# Shaping a nanobody against a bacterial OmpA family protein

Our target is a bacterial protein of the OmpA family, or possibly one domain of it. The site is a largely helical surface flanked by loops, where hydrophobic side chains mix with arginines and lysines. Every structure and every effect on binding here is a computational estimate, and none has been checked in the laboratory.

The target sequence: MNYSDFDQNPDYVVETSNKQNDRPAGLEKKIITQLNINFNVNSVTIKSTQLDQLRQMAELMKTYPDTTVVIEGHTDSRGSATKNLEISRRRAQSIKKYFANTFGIAPERITAEGFGDTRPIASNATSEGRRKNRRVLVILYGNAEKP

The starting nanobody, 126 residues long: QVQLVESGGGLVQAGGSLRLSCAASGNTRNILAMGWYRQTPGSQRELVATIEHEGGKYAGNTNYVDSVKGRFTISGDNAKNTVYLQMSSLKPEDTAVYYCNLLRLDDDTFIIPDYWGQGTQVTVSS

Backbone model:
Amino acid sequence: MNYSDFDQNPDYVVETSNKQNDRPAGLEKKIITQLNINFNVNSVTIKSTQLDQLRQMAELMKTYPDTTVVIEGHTDSRGSATKNLEISRRRAQSIKKYFANTFGIAPERITAEGFGDTRPIASNATSEGRRKNRRVLVILYGNAEKP
Amino acid sequence: QVQLVESGGGLVQAGGSLRLSCAASGNTRNILAMGWYRQTPGSQRELVATIEHEGGKYAGNTNYVDSVKGRFTISGDNAKNTVYLQMSSLKPEDTAVYYCNLLRLDDDTFIIPDYWGQGTQVTVSS
Repeated sequence: MNYSDFDQNPDYVVETSNKQNDRPAGLEKKIITQLNINFNVNSVTIKSTQLDQLRQMAELMKTYPDTTVVIEGHTDSRGSATKNLEISRRRAQSIKKYFANTFGIAPERITAEGFGDTRPIASNATSEGRRKNRRVLVILYGNAEKP
Repeated sequence: QVQLVESGGGLVQAGGSLRLSCAASGNTRNILAMGWYRQTPGSQRELVATIEHEGGKYAGNTNYVDSVKGRFTISGDNAKNTVYLQMSSLKPEDTAVYYCNLLRLDDDTFIIPDYWGQGTQVTVSS
């Protein structure tokens, strides 16, 4: 009921996560929203607007207690794979701590994983592609029922 | 690199009041939030109250665990870089070690380190 009458929540079910055609009834959650935090070479990339978006996600989770969040850390391909995995895990864990410690979101509702450089979304051969790959994804999941 | 110093704990009768203080020093750039947590022996730390650092001040959103709503108030003093927990109508169940926490953004690594104080004991007698 917190949405306007014209604010239809489009079906954000991402078919790329649909590895099985038969889903258990009521057990699969849909992506409600996601935030992509990019890291630039010359600036603080977690800007006040991105912090506001994280706060908005946390407030949704407080309002809708059956929601969960997945936090994925990613790097570009520069540096060692071992260090990229470690840094990506630490970045994801940092956002988890922010949700839990600041907003009181139960830790069991928060999954934080690091993938290092293993899941690029753009070419690592270009500066712009590497910037796109240096990211943290924050993905909010909820039930398909409209509030 | 960040040092947190708690003060204001002690022994108080049920129904009484205490004010905890947490002064932050050192590298306090890019603070996201500060807060109070409590722990009894054999239990996990429990969030008590948090206050966001928004626009360079302790004036952002606050959050409280349900058991302290209406009894505890978190606030901050920007000039002293200090947050306070005003505790009123104290109950024996509030007896715990109270810890201060600070979250900041490290803009070189983009990690959000957290820092903890040493704790201050609050004991509420019936």

We number each chain sequentially, without an antibody numbering scheme. Replacements are always in the nanobody, and we compare each mutant with the parent, the best design up to that point.

## 1. E52R, T109N, F110L and I111F

With E52R in CDR2 and T109N, F110L and I111F in CDR3, predicted affinity is lower. The model finds no reliable pose, so we have only the old contacts. Binder E52 forms a salt bridge with target R55, which an arginine would probably repel. But the other three positions all contact target R91, and we cannot single out a cause.

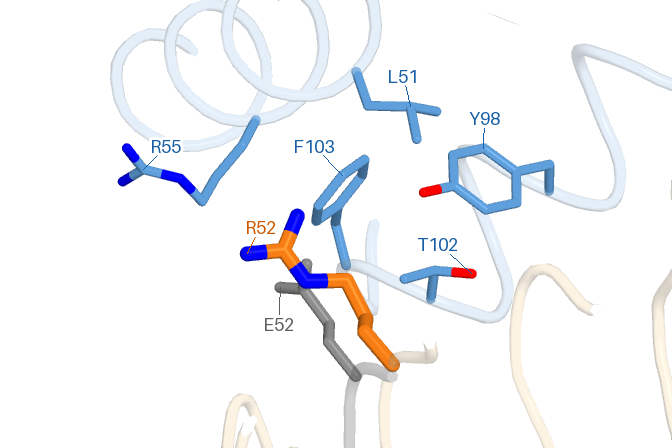
E52R near target L51, R55 and F103, with the old side chain gray, the new one orange and target residues blue. Here and below, any dashes link polar atoms that lie close in one sampled model; only those that persist from model to model count as bonds in the text.

## 2. A33G, L103V, L105G and D114G

The mutant carrying A33G, L103V, L105G and D114G is less likely to bind, by the model. Again the pose is uncertain. In the parent, these residues meet target T102, Y98, I46 and K97 respectively, the last through a salt bridge. Shrinking them all plausibly removes too much contact.

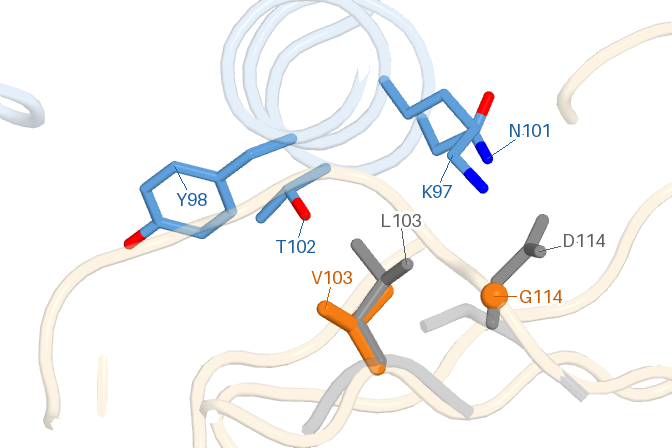
L103V and D114G, laid onto the parent's pose, near target K97, Y98, N101 and T102.

## 3. A33S, D107N and I111L

Together, A33S, D107N and I111L are predicted to be beneficial, and this mutant becomes the parent. In CDR1, serine keeps alanine's packing against target T102 and adds a hydrogen bond. In CDR3, position 107 moves from target V44 to T45, while L111 reaches target I87 as well as R90 and R91. Any of these could contribute.

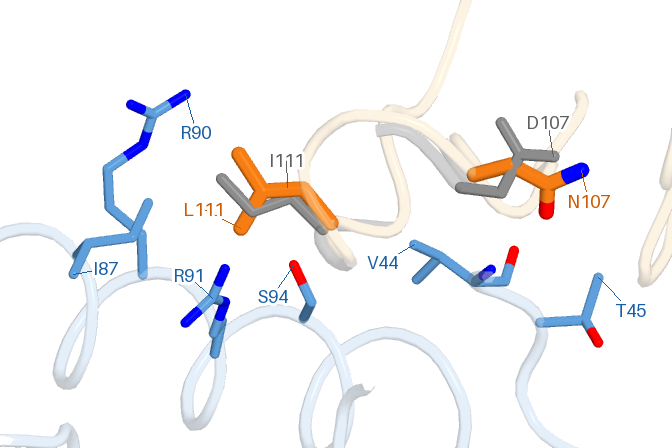
I111L and D107N with target V44, T45, I87, R90 and R91.

## 4. T50E

T50E, in CDR2, is strongly disfavored by the calculation. The threonine packs against target T102 and hydrogen-bonds to its backbone, whereas the mutant has no dependable pose. Glutamate is longer and lacks the hydroxyl, so it may put an unpaired charge into a tight space.

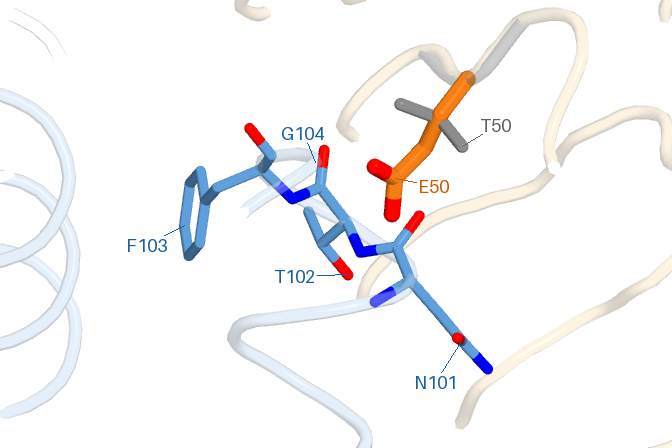
T50E, laid onto the parent's pose, beside target N101, T102, F103 and G104.

## 5. F110G

With F110G, predicted affinity is much higher, and we carry the replacement forward. This CDR3 phenylalanine lies against target F39, V44 and R91, while glycine only grazes V44 and I46. Contacts alone do not explain the gain. Perhaps the ring crowds the loop, or glycine permits a backbone shape that seats its neighbors better.

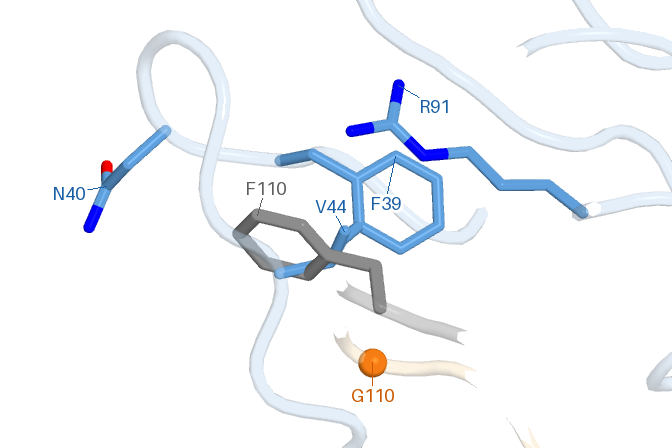
F110G beside target F39, N40, V44 and R91.

## 6. I31P, H53Y, Y58F and D108E

The modelled interface improves with I31P, H53Y, Y58F and D108E, giving us a new parent. Position 31 in CDR1 and positions 53 and 58 in CDR2 make no lasting target contact, before or after. In CDR3, the longer E108 just brushes target V44. The contacts offer little explanation, though loop shape might matter.

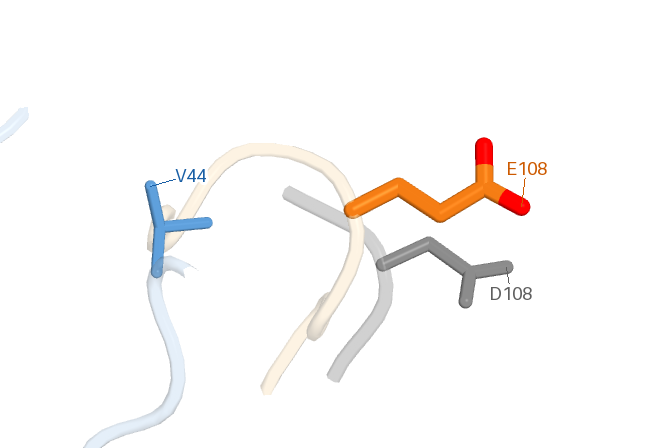
D108E next to target V44.

## 7. L103F

L103F is favored by the calculation and joins the parent. Both side chains pack against target K97, Y98 and N101, but the broader ring may cover this helical surface better. Elsewhere, binder N61 gains target R55, binder L105 gains target V44, and binder N63 switches its hydrogen bond from the backbone of target T102 to that of target F103. Binder E52 and N107 lose packing against target T102 and T45 respectively.

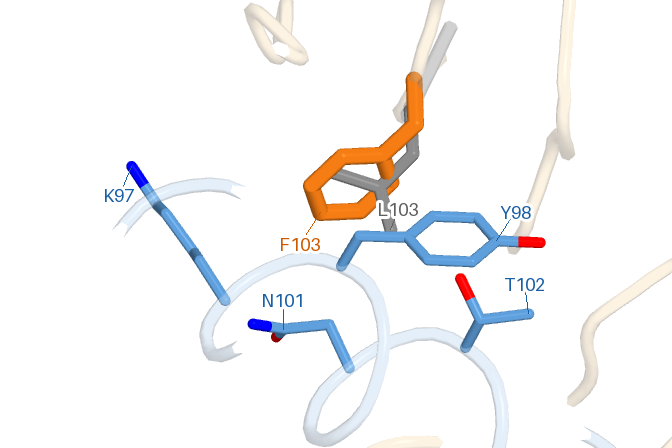
L103F against target K97, Y98, N101 and T102.

## 8. L32Y

Replacing L32 in CDR1 with tyrosine, L32Y, makes predicted affinity much lower. Tyrosine retains leucine's contacts with target L51 and Y98 and extends to I46, but binder L105 loses I46. The ring seems to intrude on its neighbor's space, and its hydroxyl may suit this hydrophobic patch poorly.

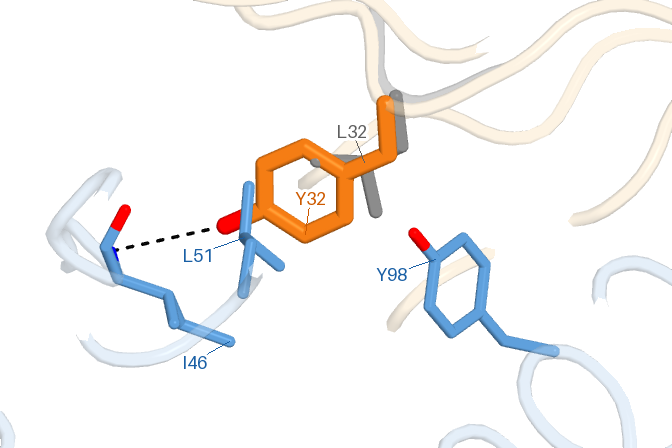
L32Y among target I46, L51 and Y98.

## 9. L32R, L105S, N107D and L111Y

The combination of L32R, L105S, N107D and L111Y is predicted to be strongly deleterious. R32 hydrogen-bonds to the backbone of target I46, but brings a charge beside target L51 and Y98. S105 gives up leucine's hold on target V44, T45 and I46. D107 adds a hydrogen bond to target T45, and Y111 keeps the same partners. The new polar bonds may not repay the lost hydrophobic packing.

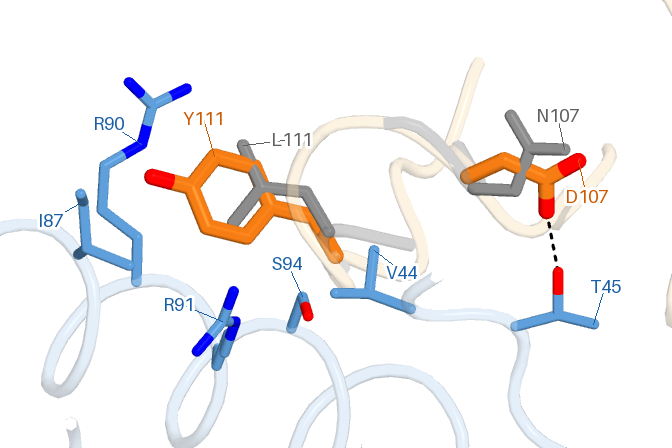
L111Y and N107D with target V44, T45, I87, R90 and R91.

## 10. T50H

With T50H, the modelled interface deteriorates sharply. Histidine still rests against target T102, but threonine's hydrogen bond to that backbone disappears. As with glutamate, a larger side chain seems unable to stand in for a compact, well-placed hydroxyl.

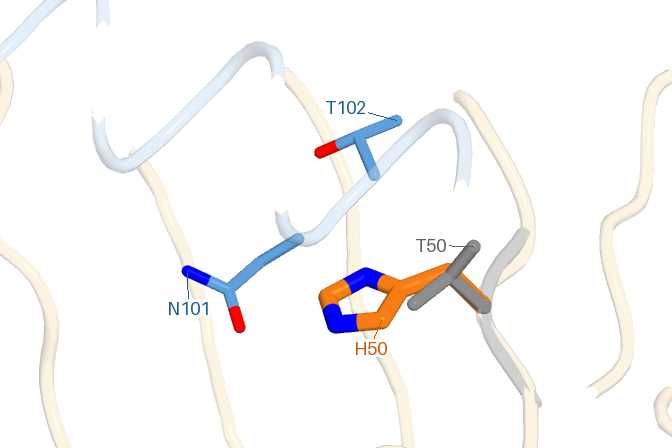
T50H beside target N101 and T102, with the parent laid onto the mutant's pose.

## 11. E54L, L105I and I112S

E54L, L105I and I112S make the nanobody far less likely to bind, by the model. The pose shifts. Position 54 trades packing against target S48 for a glancing contact with L51, and position 105 leaves the target's V44–I46 loop for S94. S112 hydrogen-bonds to target S94 and K97, but loses isoleucine's packing against I95 and Y98. Giving up these hydrophobic anchors plausibly unseats CDR3.

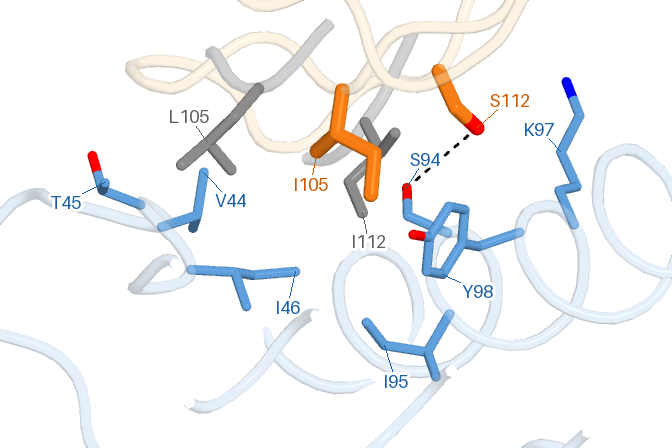
I112S and L105I near target V44, I46, S94, I95, K97 and Y98.

## 12. G110I

For G110I, predicted affinity is much lower. Where glycine sits lightly, isoleucine presses against target F39, V44 and R91 and gains a backbone hydrogen bond to R91. Meanwhile, binder N107 loses its backbone pairing with target V44, and binder L105 loses target T45. As with phenylalanine, bulk here appears to cost the loop more than it gains locally.

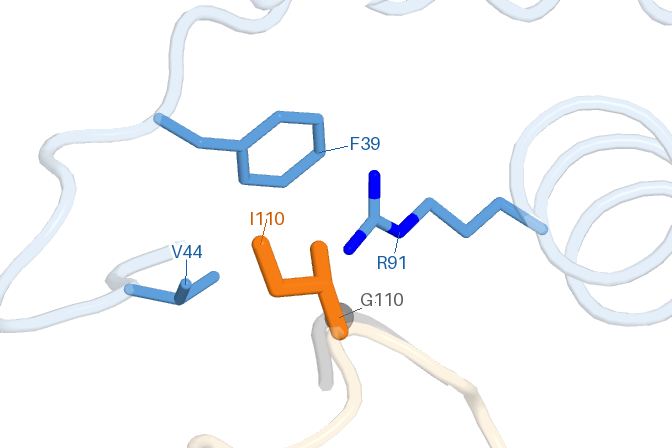
G110I against target F39, V44 and R91.

## 13. F103V

The calculation disfavors F103V. The binder's ring covers target K97, Y98 and N101, whereas valine only skims Y98, N101 and T102. The pose moves, undoing the contacts of binder N61 with target R55 and binder N63 with target F103. Valine, leucine and phenylalanine together suggest that this position rewards a larger hydrophobic surface.

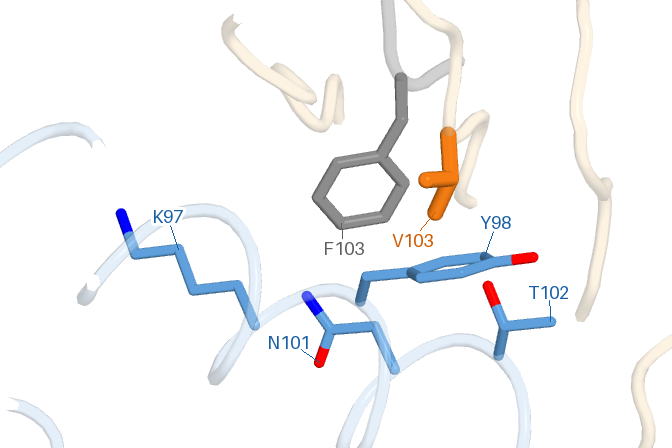
The binder's F103V near target K97, Y98, N101 and T102.

## 14. L32F

L32F is predicted to be deleterious. Like tyrosine, phenylalanine adds target I46 to leucine's partners, L51 and Y98, though here binder L105 keeps its contacts. The smaller penalty suggests that tyrosine's hydroxyl is part of its problem. The contacts do not show why phenylalanine also falls short, but a rigid ring may fit less comfortably.

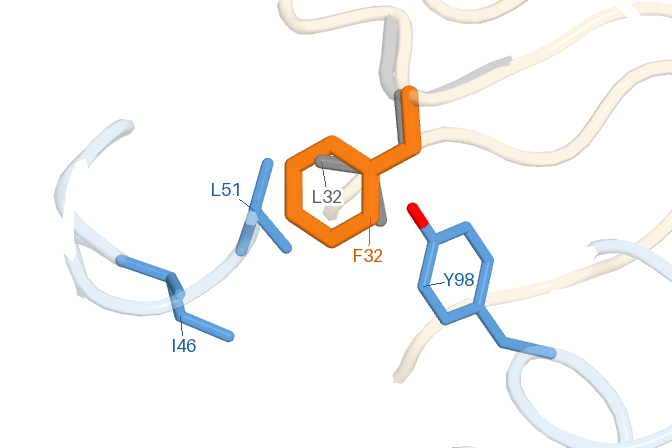
L32F among target I46, L51 and Y98.

## 15. L105F, T109S and I112S

Under L105F, T109S and I112S, the modelled interface deteriorates greatly. The pose shifts, and F105 keeps target I46 but exchanges V44 and T45 for S94. Position 109 loses its backbone hydrogen bond to target R91, and S112 retains only faint contact with target S94 and K97. Both mutants containing I112S fare badly, but both also alter L105, so we cannot separate the effects.

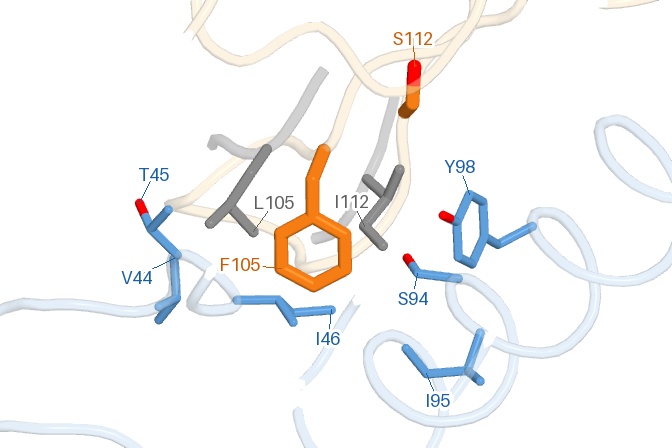
L105F and I112S near target V44, I46, S94, I95 and Y98.

## 16. S33D

With S33D, the nanobody is much less likely to bind, by the model. No trustworthy pose emerges. The parent's serine fits against target T102 and hydrogen-bonds to it. Aspartate is larger and charged, and burying it there is probably costly.

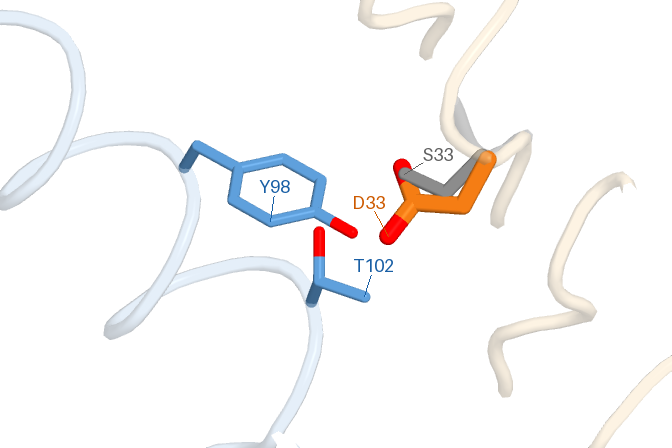
S33D, laid onto the parent's pose, beside target Y98 and T102.

## 17. T50S, N107S and G110Q

Predicted affinity is lower for T50S, N107S and G110Q. S50 preserves threonine's packing and hydrogen bond at target T102. S107 still touches target V44 but loses the backbone pairing, while Q110 packs against target F39 and R91. This echoes G110I, so bulk at position 110 is a reasonable suspect, although it is not isolated here.

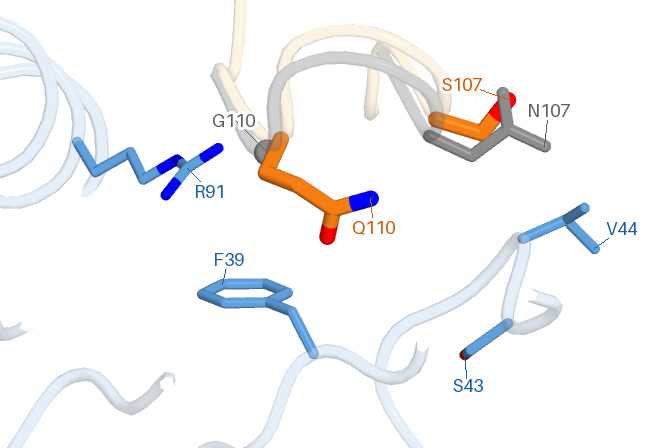
G110Q and N107S near target F39, S43, V44 and R91.

## 18. S33A, T50N and D114L

S33A, T50N and D114L are heavily disfavored by the calculation. Alanine loses serine's hydrogen bond to target T102, and leucine cannot replace aspartate's salt bridge with target K97. N50 keeps the hydrogen bond to the target's T102 backbone, but binder N63 lets go of target K62 and F103. These losses plausibly add up.

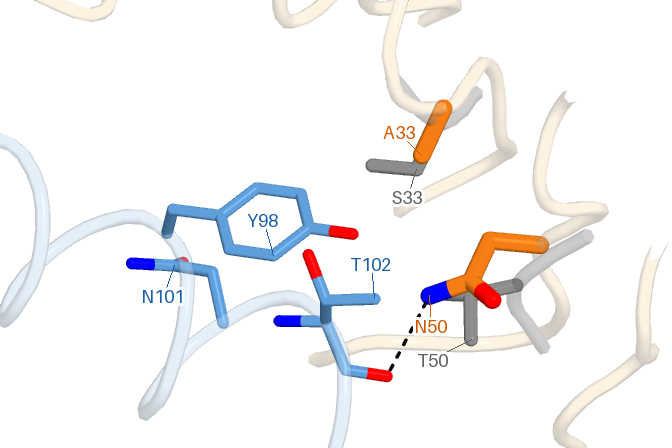
T50N and S33A beside target Y98, N101 and T102.

## The resulting design and its site

The best design overall is mutant 7, which carries I31P, A33S, H53Y, Y58F, L103F, D107N, D108E, F110G and I111L. Its predicted affinity is much higher than the starting nanobody's, and its interface is modelled with confidence.

Its sequence: QVQLVESGGGLVQAGGSLRLSCAASGNTRNPLSMGWYRQTPGSQRELVATIEYEGGKFAGNTNYVDSVKGRFTISGDNAKNTVYLQMSSLKPEDTAVYYCNLFRLDNETGLIPDYWGQGTQVTVSS

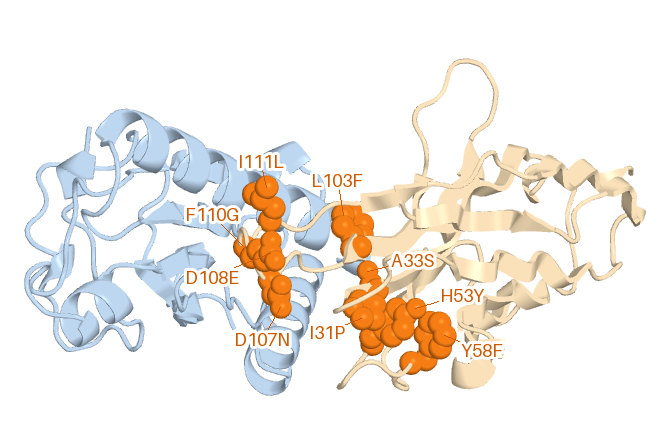
The final complex, with the target pale blue, the binder pale orange and side chains that differ from the start as orange spheres.

So what does this target want? The predictions favor hydrophobic side chains of the right size: leucine at binder position 32 against target L51 and Y98, and phenylalanine at binder position 103 across target K97, Y98 and N101. They also support keeping binder L105 on the target's V44–I46 loop, L111 by target I87, and I112 against target I95 and Y98, though these positions change only in combinations.

Around target T102, the calculation prefers small hydrogen-bonding residues, binder S33 and T50. The favored designs also retain salt bridges from binder E52 and D114 to target R55 and K97, along with framework hydrogen bonds from binder Y37 and N63. At binder position 110, glycine does best, apparently letting the backbone of binder N107 pair with that of target V44.

The predictions argue against rings at binder position 32, acidic residues at 33 or 50, histidine at 50, a small side chain at 103 and bulk at 110. On this surface, an extra contact can leave the modelled complex worse off when it disturbs its neighbors.